# Nanobody substitutions against sigma-70 region 4

The nanobody covered a largely helical surface of region 4 of sigma-70 from Anaerotignum, where nonpolar side chains lay among charged ones. Nothing here was measured: all structures and binding outcomes were computed predictions.

Target sequence: MTLEELREAQKISRDIIKLLDEKDKAEAAGDLAEVERLYHDMRICNYKLRTIKAAIDRIPDLRIRTAAICRYLLDMSWRDVAQHLGQEETPDGIRAALERHIRKCGGMYDE

Starting nanobody: QVQLVESGGGSVQAGGSLRLSCAASGSTYSIRSMGWFRQAPGKEREGVAALATWILDTYYADSVKGRFTVSLDNAKNTVYLQMNSLKPEDTALYYCAASRKRSYDFLNPKLYDYWGQGTQVTVSA

Structure prediction before any mutation:
Amino acid sequence: MTLEELREAQKISRDIIKLLDEKDKAEAAGDLAEVERLYHDMRICNYKLRTIKAAIDRIPDLRIRTAAICRYLLDMSWRDVAQHLGQEETPDGIRAALERHIRKCGGMYDE
Amino acid sequence: QVQLVESGGGSVQAGGSLRLSCAASGSTYSIRSMGWFRQAPGKEREGVAALATWILDTYYADSVKGRFTVSLDNAKNTVYLQMNSLKPEDTALYYCAASRKRSYDFLNPKLYDYWGQGTQVTVSA
């Protein structure tokens, strides 16, 4: 798992979030056929994430694993990631820790 | 704002199956996850299975993985828990829950805003 793969996963996650916003609008309008179509599209996009999600799940350190999920699968800013993890975390601190972990272990987690 | 109604509980012998249903009504359009929790007498409420509606993923407690399946019927705003290969240790009051939060900790009961009243599942040896 590489930082490039994580950034690509983040782009796919943004697409899913956009589809979710569209689903909320369709549901509020009572357009149930469009809701089903949008869920189908979200499912297709989410399937592209299966390998990276498995690699993230194998990260043993809970703090690093949580940061990776929040940043790259939930598309949270580094500020929001740090706030989620607790008052002792800084955006730059958790980013550096995560990126160091990925570089150190990037070739050890097979697809 | 959101009402959750469970059904499908009952008594069954070990090795049997049950299917729980949870119908959601009210302002459901912004629900991000739905899940099943259980509480046996003298124990803490624990997460069993959850579905993240916004990323369309499912999550399971290790104790039920491979035996239980959570699913969603969007048209009916209904989440299901198919429970197979039931064991006496699965005996508990089962609760449906829903959250409007995008979160990763789907089996944590503290992250859920709305709760049903529960349905009893009893598994005899």
């Amino acid at each position: 798992m590489t930082l490039e793969e994580l950034r690509e996963a983040q782009k796919i996650s943004r697409d899913i979030i956009k589809l979710l916003d569209e689903k909320d609008k369709a549901e509020a309008a009572g357009d149930l056929a469009e809701v089903e179509r949008l869920y189908h599209d979200m499912r297709i996009c989410n399937y592209k994430l299966r390998t990276i999600k498995a690699a993230i799940d194998r990260i043993p350190d809970l703090r690093i694993r949580t940061a990776a999920i929040c940043r790259y699968l939930l598309d949270m800013s580094w500020r929001d990631v740090a706030q989620h993890l607790g008052q002792e975390e800084t955006p730059d601190g958790i980013r550096a820790a995560l990126e160091r972990h990925i570089r150190k272990c990037g070739g050890m987690y097979d697809e | 704002q959101v009402q959750l109604v469970e059904s499908g509980g009952g008594s069954v012998q070990a090795g049997g199956s049950l299917r729980l249903s949870c119908a959601a009504s009210g302002s459901t359009y912004s629900i991000r996850s739905m899940g099943w929790f259980r509480q046996a007498p003298g124990k803490e409420r624990e997460g069993v299975a959850a579905l993240a509606t916004w990323i369309l993923d499912t999550y399971y407690a290790d104790s039920v993985k491979g035996r239980f399946t959570v699913s969603l019927d969007n048209a009916k705003n209904t989440v299901y828990l198919q429970m197979n290969s039931l064991k006496p240790e699965d005996t508990a009051l089962y609760y449906c829950a829903a959250s409007r939060k995008r979160s990763y900790d789907f089996l944590n009961p503290k992250l859920y805003d709305y709760w049903g009243q529960g349905t009893q599942v009893t598994v005899s040896a």

Residues are numbered sequentially along each chain, not by an antibody scheme. Each design was made from, and compared with, the reference, meaning the best design up to that point. Substitutions always refer to the binder.

## Tyr104Arg

Under the Tyr104Arg variant, interaction with the target was predicted to be disfavoured. Tyr104, in CDR3, had rested against the target's Thr66, Ile69, Cys70 and His84. A charged side chain plausibly suited this mostly nonpolar patch less well, but the variant could not be placed reliably, so its contacts were unknown. The starting nanobody remained the reference.

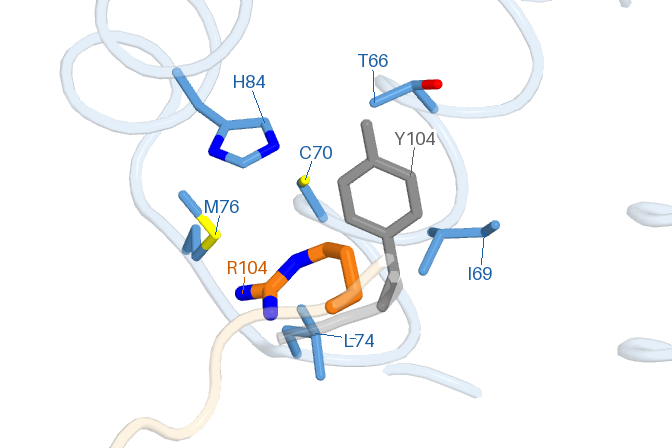
Tyr104Arg laid onto the earlier design's pose near target Thr66, Ile69, Cys70 and His84, with the old side chain gray, the new one orange and target residues blue. The close-ups each come from a single predicted structure, whose polar contacts are dashed; the text goes by what most predictions agree on, which may be fewer bonds.

## Asp57Leu

Asp57Leu greatly strengthened the predicted interaction. In CDR2, Asp57 had formed a hydrogen bond to target Asn46 and a salt bridge with Lys53, whereas leucine lay against target Leu74. Its neighbours gained contacts too: Trp54 made a backbone hydrogen bond to target Asn46, and Ile55 made one to Lys53 while leaning on Leu49. A nonpolar residue apparently let the loop settle in a way that outweighed the lost salt bridge. This design became the reference.

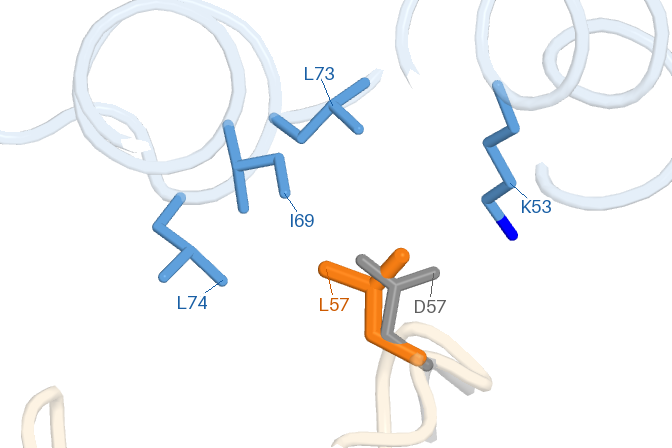
Asp57Leu, with the old binder laid onto the new pose, near target Lys53, Ile69, Leu73 and Leu74.

## Tyr59Phe

Grafting Tyr59Phe onto the reference left its modelled grip about the same. Tyr59, in CDR2, had touched target Ile69, while phenylalanine found no lasting partner. Elsewhere, binder Arg32 gained a salt bridge with target Asp21 and Ile55 reached Ser13, but Asp105 left His84. The tyrosine hydroxyl seemed dispensable, and the reference was kept.

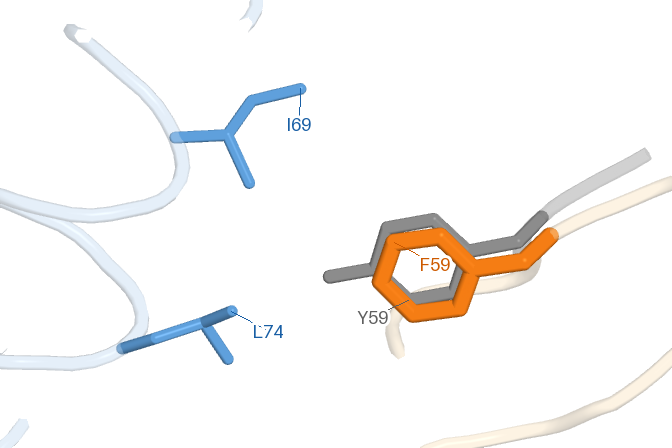
Tyr59Phe beside target Ile69 and Leu74.

## Leu57Lys

When Leu57Lys was introduced, predicted binding declined. Lysine gave up target Leu74, lay along Ile69 and Leu73, and formed a salt bridge with the target's own Asp57. Meanwhile binder Trp54 lost target Ile17, and Ile55 lost Leu49. Both charges tried at position 57 thus made salt bridges yet fared worse than leucine, suggesting that nonpolar seating of the loop mattered more. Leu57 was retained.

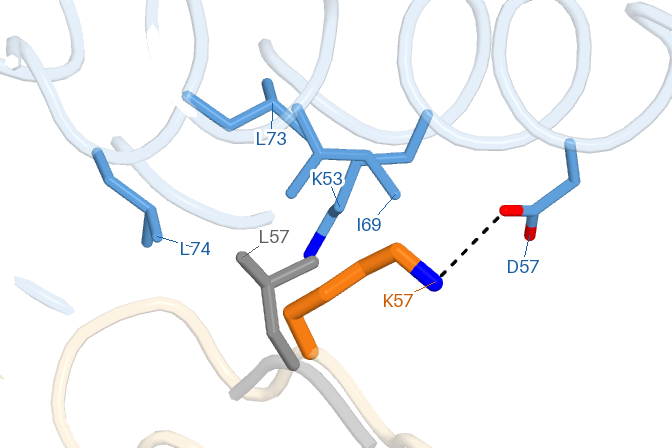
Leu57Lys among target Lys53, Asp57, Ile69, Leu73 and Leu74.

## Tyr104Pro

Under the Tyr104Pro variant, the computed interaction was favoured. In the current reference, Tyr104 touched only target Met76, whereas proline nestled against Cys70, Met76 and His84. Binder Asp105 turned its contact with His84 into a hydrogen bond, and framework Lys65 bonded to the backbone of target Asp57. Proline's compact ring restricts the backbone and may have held CDR3 in a suitable shape. This design became the reference.

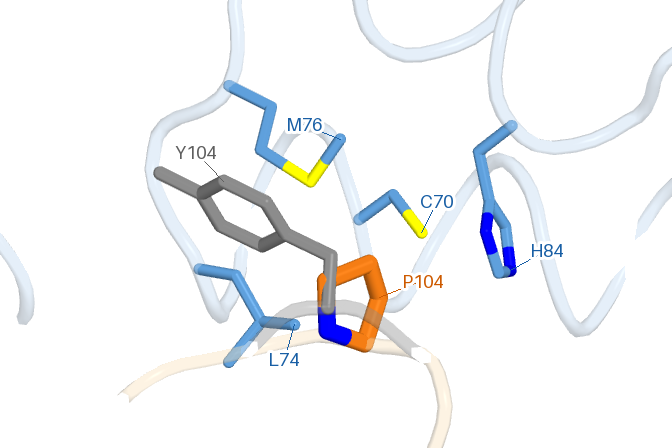
Tyr104Pro near target Cys70, Leu74, Met76 and His84.

## Leu56Glu and Tyr59Ile

Leu56Glu with Tyr59Ile strengthened the predicted interaction. Glu56, in CDR2, kept leucine's contact with target Asn46 and its backbone hydrogen bond to Lys53, and added a salt bridge with Arg43. Tyr59 had been hydrogen bonding to target Thr66 and touching Ile69, which isoleucine only grazed. Binder Ile55 gained target Ser13 but lost Leu73, and Trp54 lost Ile17. The charge pairing was a plausible benefit, but neither substitution was tested alone. Both were carried into the new reference.

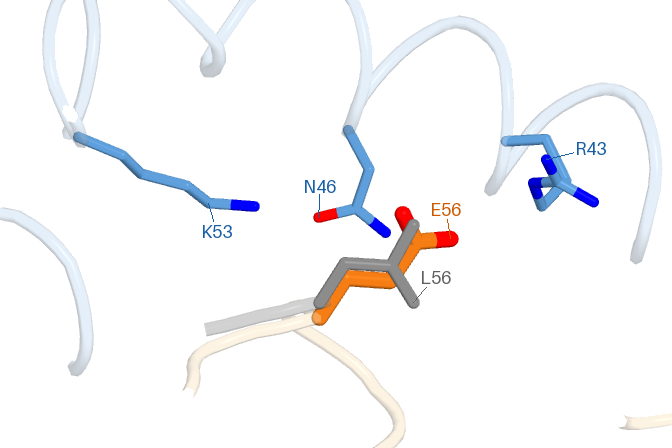
Leu56Glu beside target Arg43, Asn46 and Lys53.

## Tyr29Val and Pro104Met

Grafting Tyr29Val and Pro104Met onto the reference sharply loosened its predicted grip. Valine preserved the CDR1 contact with target Glu27. Methionine traded target Met76 for Ile69, Cys70 and Leu74 while keeping His84, so a broader footprint did not bring a better result. Losing proline's rigidity or tyrosine's bulk could have been responsible. Neither substitution was kept.

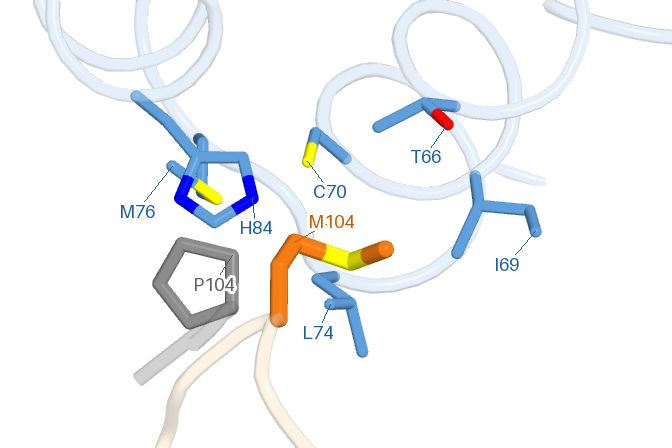
Pro104Met among target Ile69, Cys70, Leu74, Met76 and His84.

## Ile55Thr and Pro104Ser

When Ile55Thr and Pro104Ser were introduced, modelled binding fell steeply. In CDR2, threonine kept the backbone bond to target Lys53 but lost isoleucine's contacts with Ser13 and Leu49. Serine stayed against target Met76 and hydrogen bonded to His84. Binder Glu56 lost its bonds to target Arg43 and Lys53, and framework Asn74 its bond to Tyr39. Both substitutions put small polar groups at nonpolar contacts, so either might have contributed. The reference was unchanged.

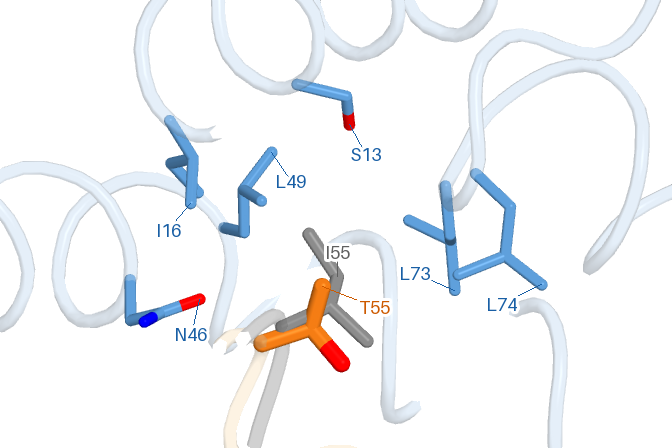
Ile55Thr near target Ser13, Ile16, Leu49 and Leu73.

## Arg100Thr

Under the Arg100Thr variant, the predicted interaction was essentially unaffected. Neither side chain at this CDR3 position engaged the target consistently. The salt bridge from binder Glu56 to target Arg43 disappeared, as did the contacts of Asn74 with Tyr39, which suggested that these were not essential. Arg100 stayed.

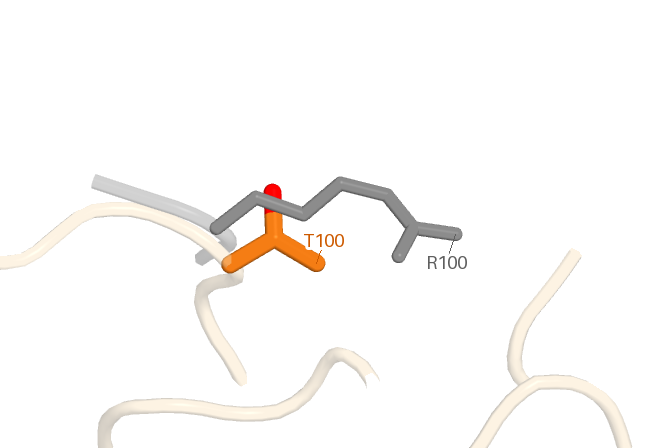
Arg100Thr, with no target residue close enough to be drawn.

## Pro104Val

Pro104Val weakened the computed interaction. Valine kept target Met76 and His84 and added Leu74, while binder Trp54 regained Ile17 and Asn74 no longer rested on Tyr39. These contacts did not readily explain the decline. Since valine is also small and nonpolar, proline's advantage may have lain in its backbone constraint. Pro104 was retained.

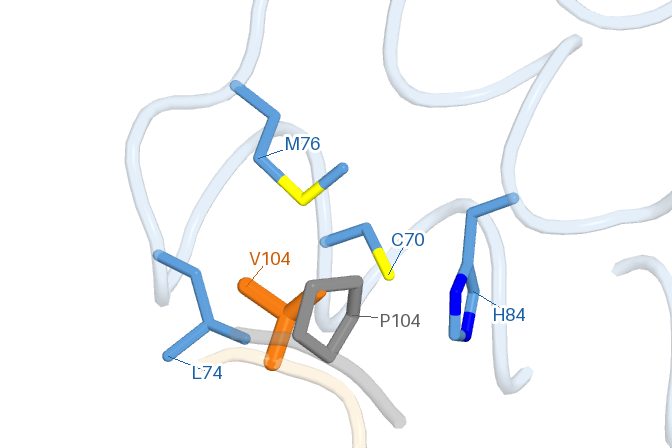
Pro104Val near target Cys70, Leu74, Met76 and His84.

## Ile55Val

Grafting Ile55Val onto the reference loosened its predicted grip. The backbone bond to target Lys53 survived, but the side chain no longer reached Ser13 or Leu49. Valine is one carbon shorter than isoleucine and probably left this site underfilled. Ile55 stayed.

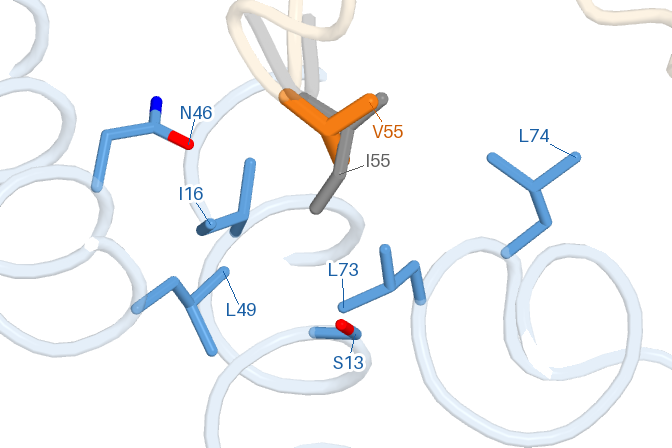
Ile55Val near target Ser13, Ile16, Leu49 and Leu73.

## Ile55Lys and Arg102Gln

When Ile55Lys and Arg102Gln were introduced, predicted binding declined severely. Ile55 had lain against target Ser13 and Leu49, and Arg102, in CDR3, against Ile17. No trustworthy arrangement emerged for the variant. Burying a lysine in the largely nonpolar site would be costly, but a share for Arg102Gln could not be excluded. Both were discarded.

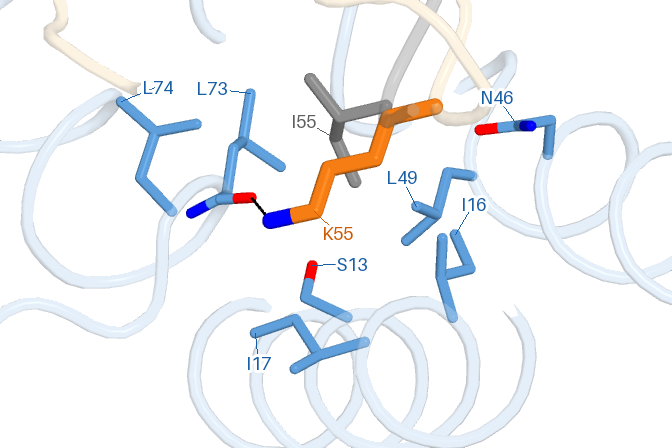
Ile55Lys near target Ser13, Ile16, Ile17, Leu49 and Leu73.

## Arg32Tyr

Under the Arg32Tyr variant, the modelled interaction was about as favourable as before. Like arginine, tyrosine at this CDR1 position lay against target Leu20, and it replaced the salt bridge to Asp24 with a hydrogen bond. Binder Arg102 gained Leu20 and salt bridges with Asp21 and Asp24, perhaps compensating. Glu56 again lost target Arg43, and Asn74 lost Tyr39. The reference was kept.

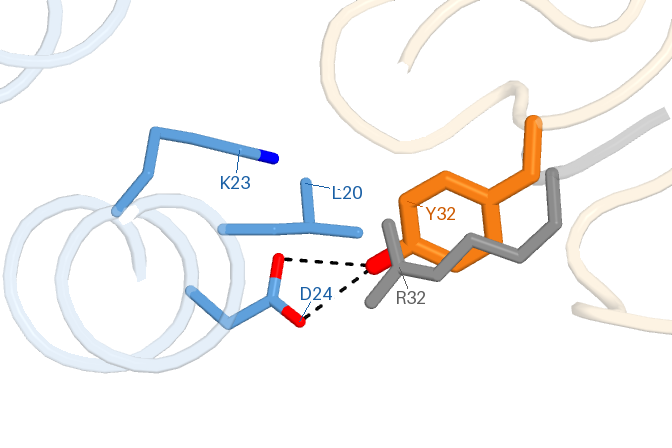
Arg32Tyr beside target Leu20, Lys23 and Asp24.

## Pro104Arg

Pro104Arg weakened the predicted interaction. Arginine kept target Met76 and formed a salt bridge with Asp80, but left His84. Binder Asp105 still touched His84 without hydrogen bonding to it, and Asn74 no longer rested on target Tyr39. The new charge pair apparently did not repay the loss of proline's fit, and Pro104 stayed.

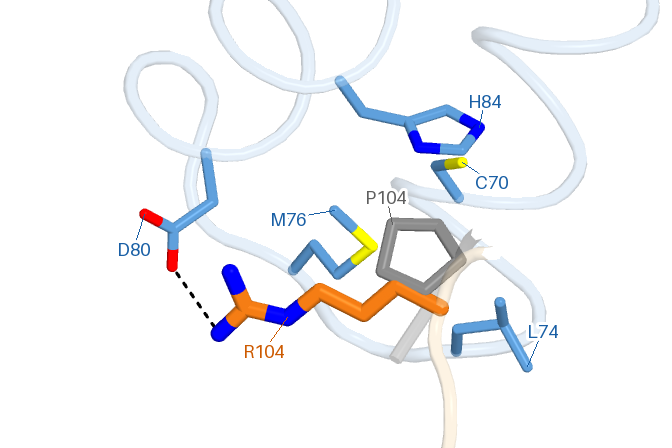
Pro104Arg near target Met76, Asp80 and His84.

## Glu56Thr and Pro104Arg

Grafting Glu56Thr and Pro104Arg onto the reference greatly loosened its computed grip. Arg104 behaved as before. Threonine kept the backbone bond to target Lys53 but reached neither Arg43 nor Asn46. Binder Ile55 gained target Leu73, while Asn74 lost Tyr39 entirely. The drop exceeded that of Pro104Arg alone, pointing to an added cost from Glu56Thr. Because the Arg43 bridge had vanished harmlessly elsewhere, the Asn46 contact may also have mattered. Neither substitution was kept.

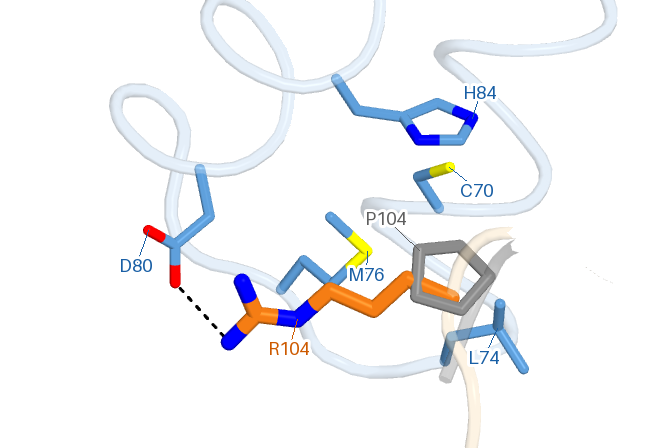
Pro104Arg, from the design that also carried Glu56Thr, near target Met76, Asp80 and His84.

## Ile55Phe

When Ile55Phe was introduced, predicted binding dropped sharply. Phenylalanine kept all of isoleucine's contacts and spread onto target Ile16, Lys53 and Leu73. However, binder Glu56 lost its salt bridge with Arg43 and its backbone bond to Lys53, and Asn74 lost its bond to Tyr39. The ring was probably too bulky and displaced the neighbouring part of the loop. Ile55 stayed.

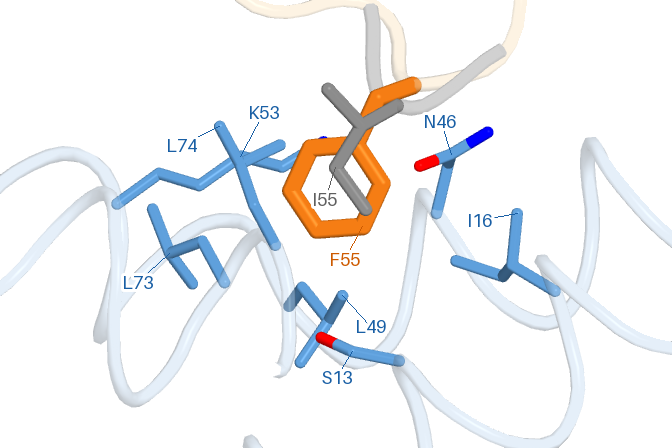
Ile55Phe among target Ser13, Ile16, Leu49, Lys53 and Leu73.

## Tyr29Phe and Ile55Leu

Under the variant with Tyr29Phe and Ile55Leu, the predicted interaction was largely unaffected. Phe29 kept target Glu27. Leu55 held the backbone bond to target Lys53 and exchanged Ser13 and Leu49 for Leu73, while binder Leu57 gained Lys53 and Leu73. An aliphatic side chain of isoleucine's size seemed acceptable even with different partners. The reference was kept.

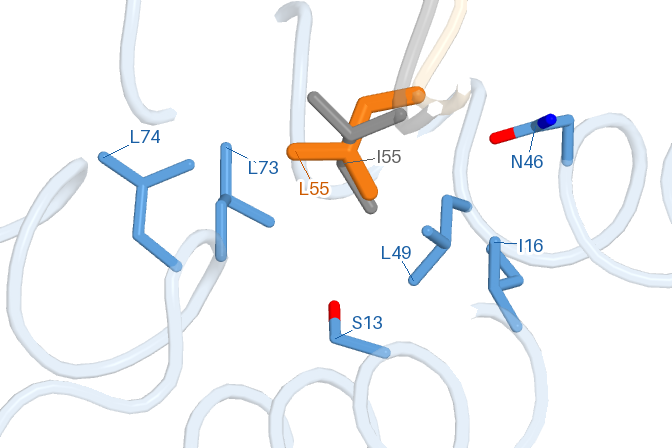
Ile55Leu near target Ser13, Leu49 and Leu73.

## Arg32Met and Trp54Ile

Arg32Met with Trp54Ile greatly weakened the modelled interaction. Methionine lost arginine's hold on target Leu20 and Asp24. Ile54, in CDR2, kept Leu20 and the backbone bond to Asn46 but exchanged Leu74 for Ile17. Binder Tyr29 lost target Glu27, Ile55 lost Ser13 and Glu56 lost Arg43, although Ile55 gained Leu73 and Arg102 gained Leu74. Removal of the polar link to Asp24 and of the large indole ring could not be separated as causes. Both substitutions were discarded.

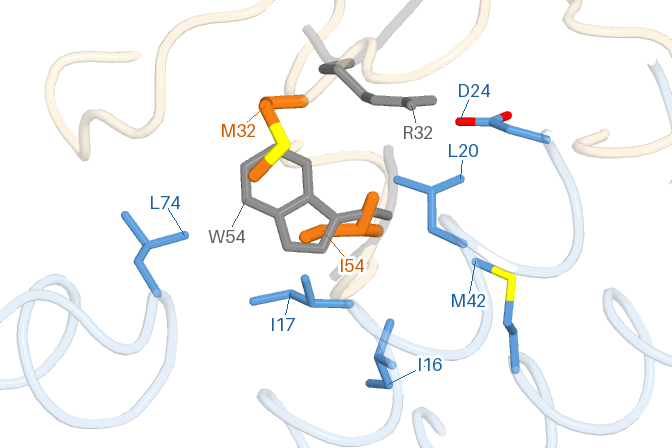
Trp54Ile and Arg32Met near target Ile17, Leu20, Asp24 and Leu74.

## The resulting nanobody

The best design carried Leu56Glu, Asp57Leu, Tyr59Ile and Pro104 in place of the original tyrosine. It was predicted to bind far better than the starting nanobody, with a confidently modelled interface.

Final sequence: QVQLVESGGGSVQAGGSLRLSCAASGSTYSIRSMGWFRQAPGKEREGVAALATWIELTIYADSVKGRFTVSLDNAKNTVYLQMNSLKPEDTALYYCAASRKRSPDFLNPKLYDYWGQGTQVTVSA

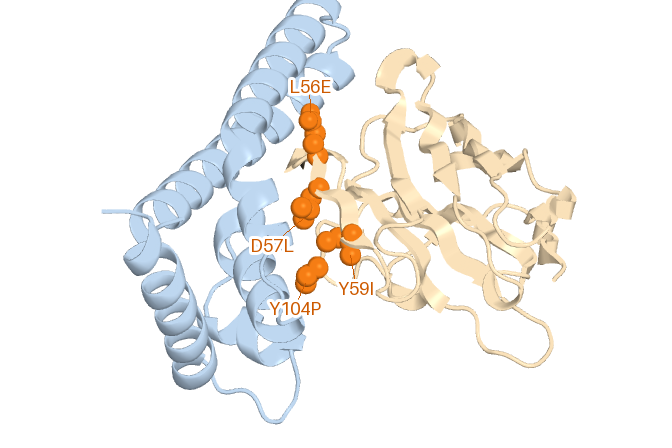
The whole final complex, with the target pale blue, the binder pale orange and side chains that differ from the start as orange spheres.

## What the target wanted from a binder

The predictions favoured an interface centred on CDR2, with backbone hydrogen bonds from binder positions 54 to 56 to target Asn46 and Lys53. Position 55 needed a medium aliphatic side chain: isoleucine served and leucine seemed tolerated, while valine appeared too small and phenylalanine too large. Glutamate suited position 56, beside target Arg43 and Asn46. Leucine beat either charge at 57, perhaps by seating the loop, since it had no persistent contact of its own in the final model. Trp54, against target Leu20 and Leu74, was best left in place, though it was never varied alone.

In CDR3, the predictions favoured proline at 104 against target Met76 and His84, with Asp105 bonding to His84, Phe106 on Leu74 and Arg102 on Ile17. In CDR1, they were compatible with an aromatic residue at 29 beside target Glu27, and with arginine or tyrosine at 32, each able to cover Leu20 and bond to Asp24. Positions 59 and 100 appeared more permissive.

The changes to avoid were charge at 57, replacement of proline at 104, and a mismatched size or, less certainly, polarity at 55. Extra contacts and new salt bridges did not raise predicted binding when they came at the expense of loop fit.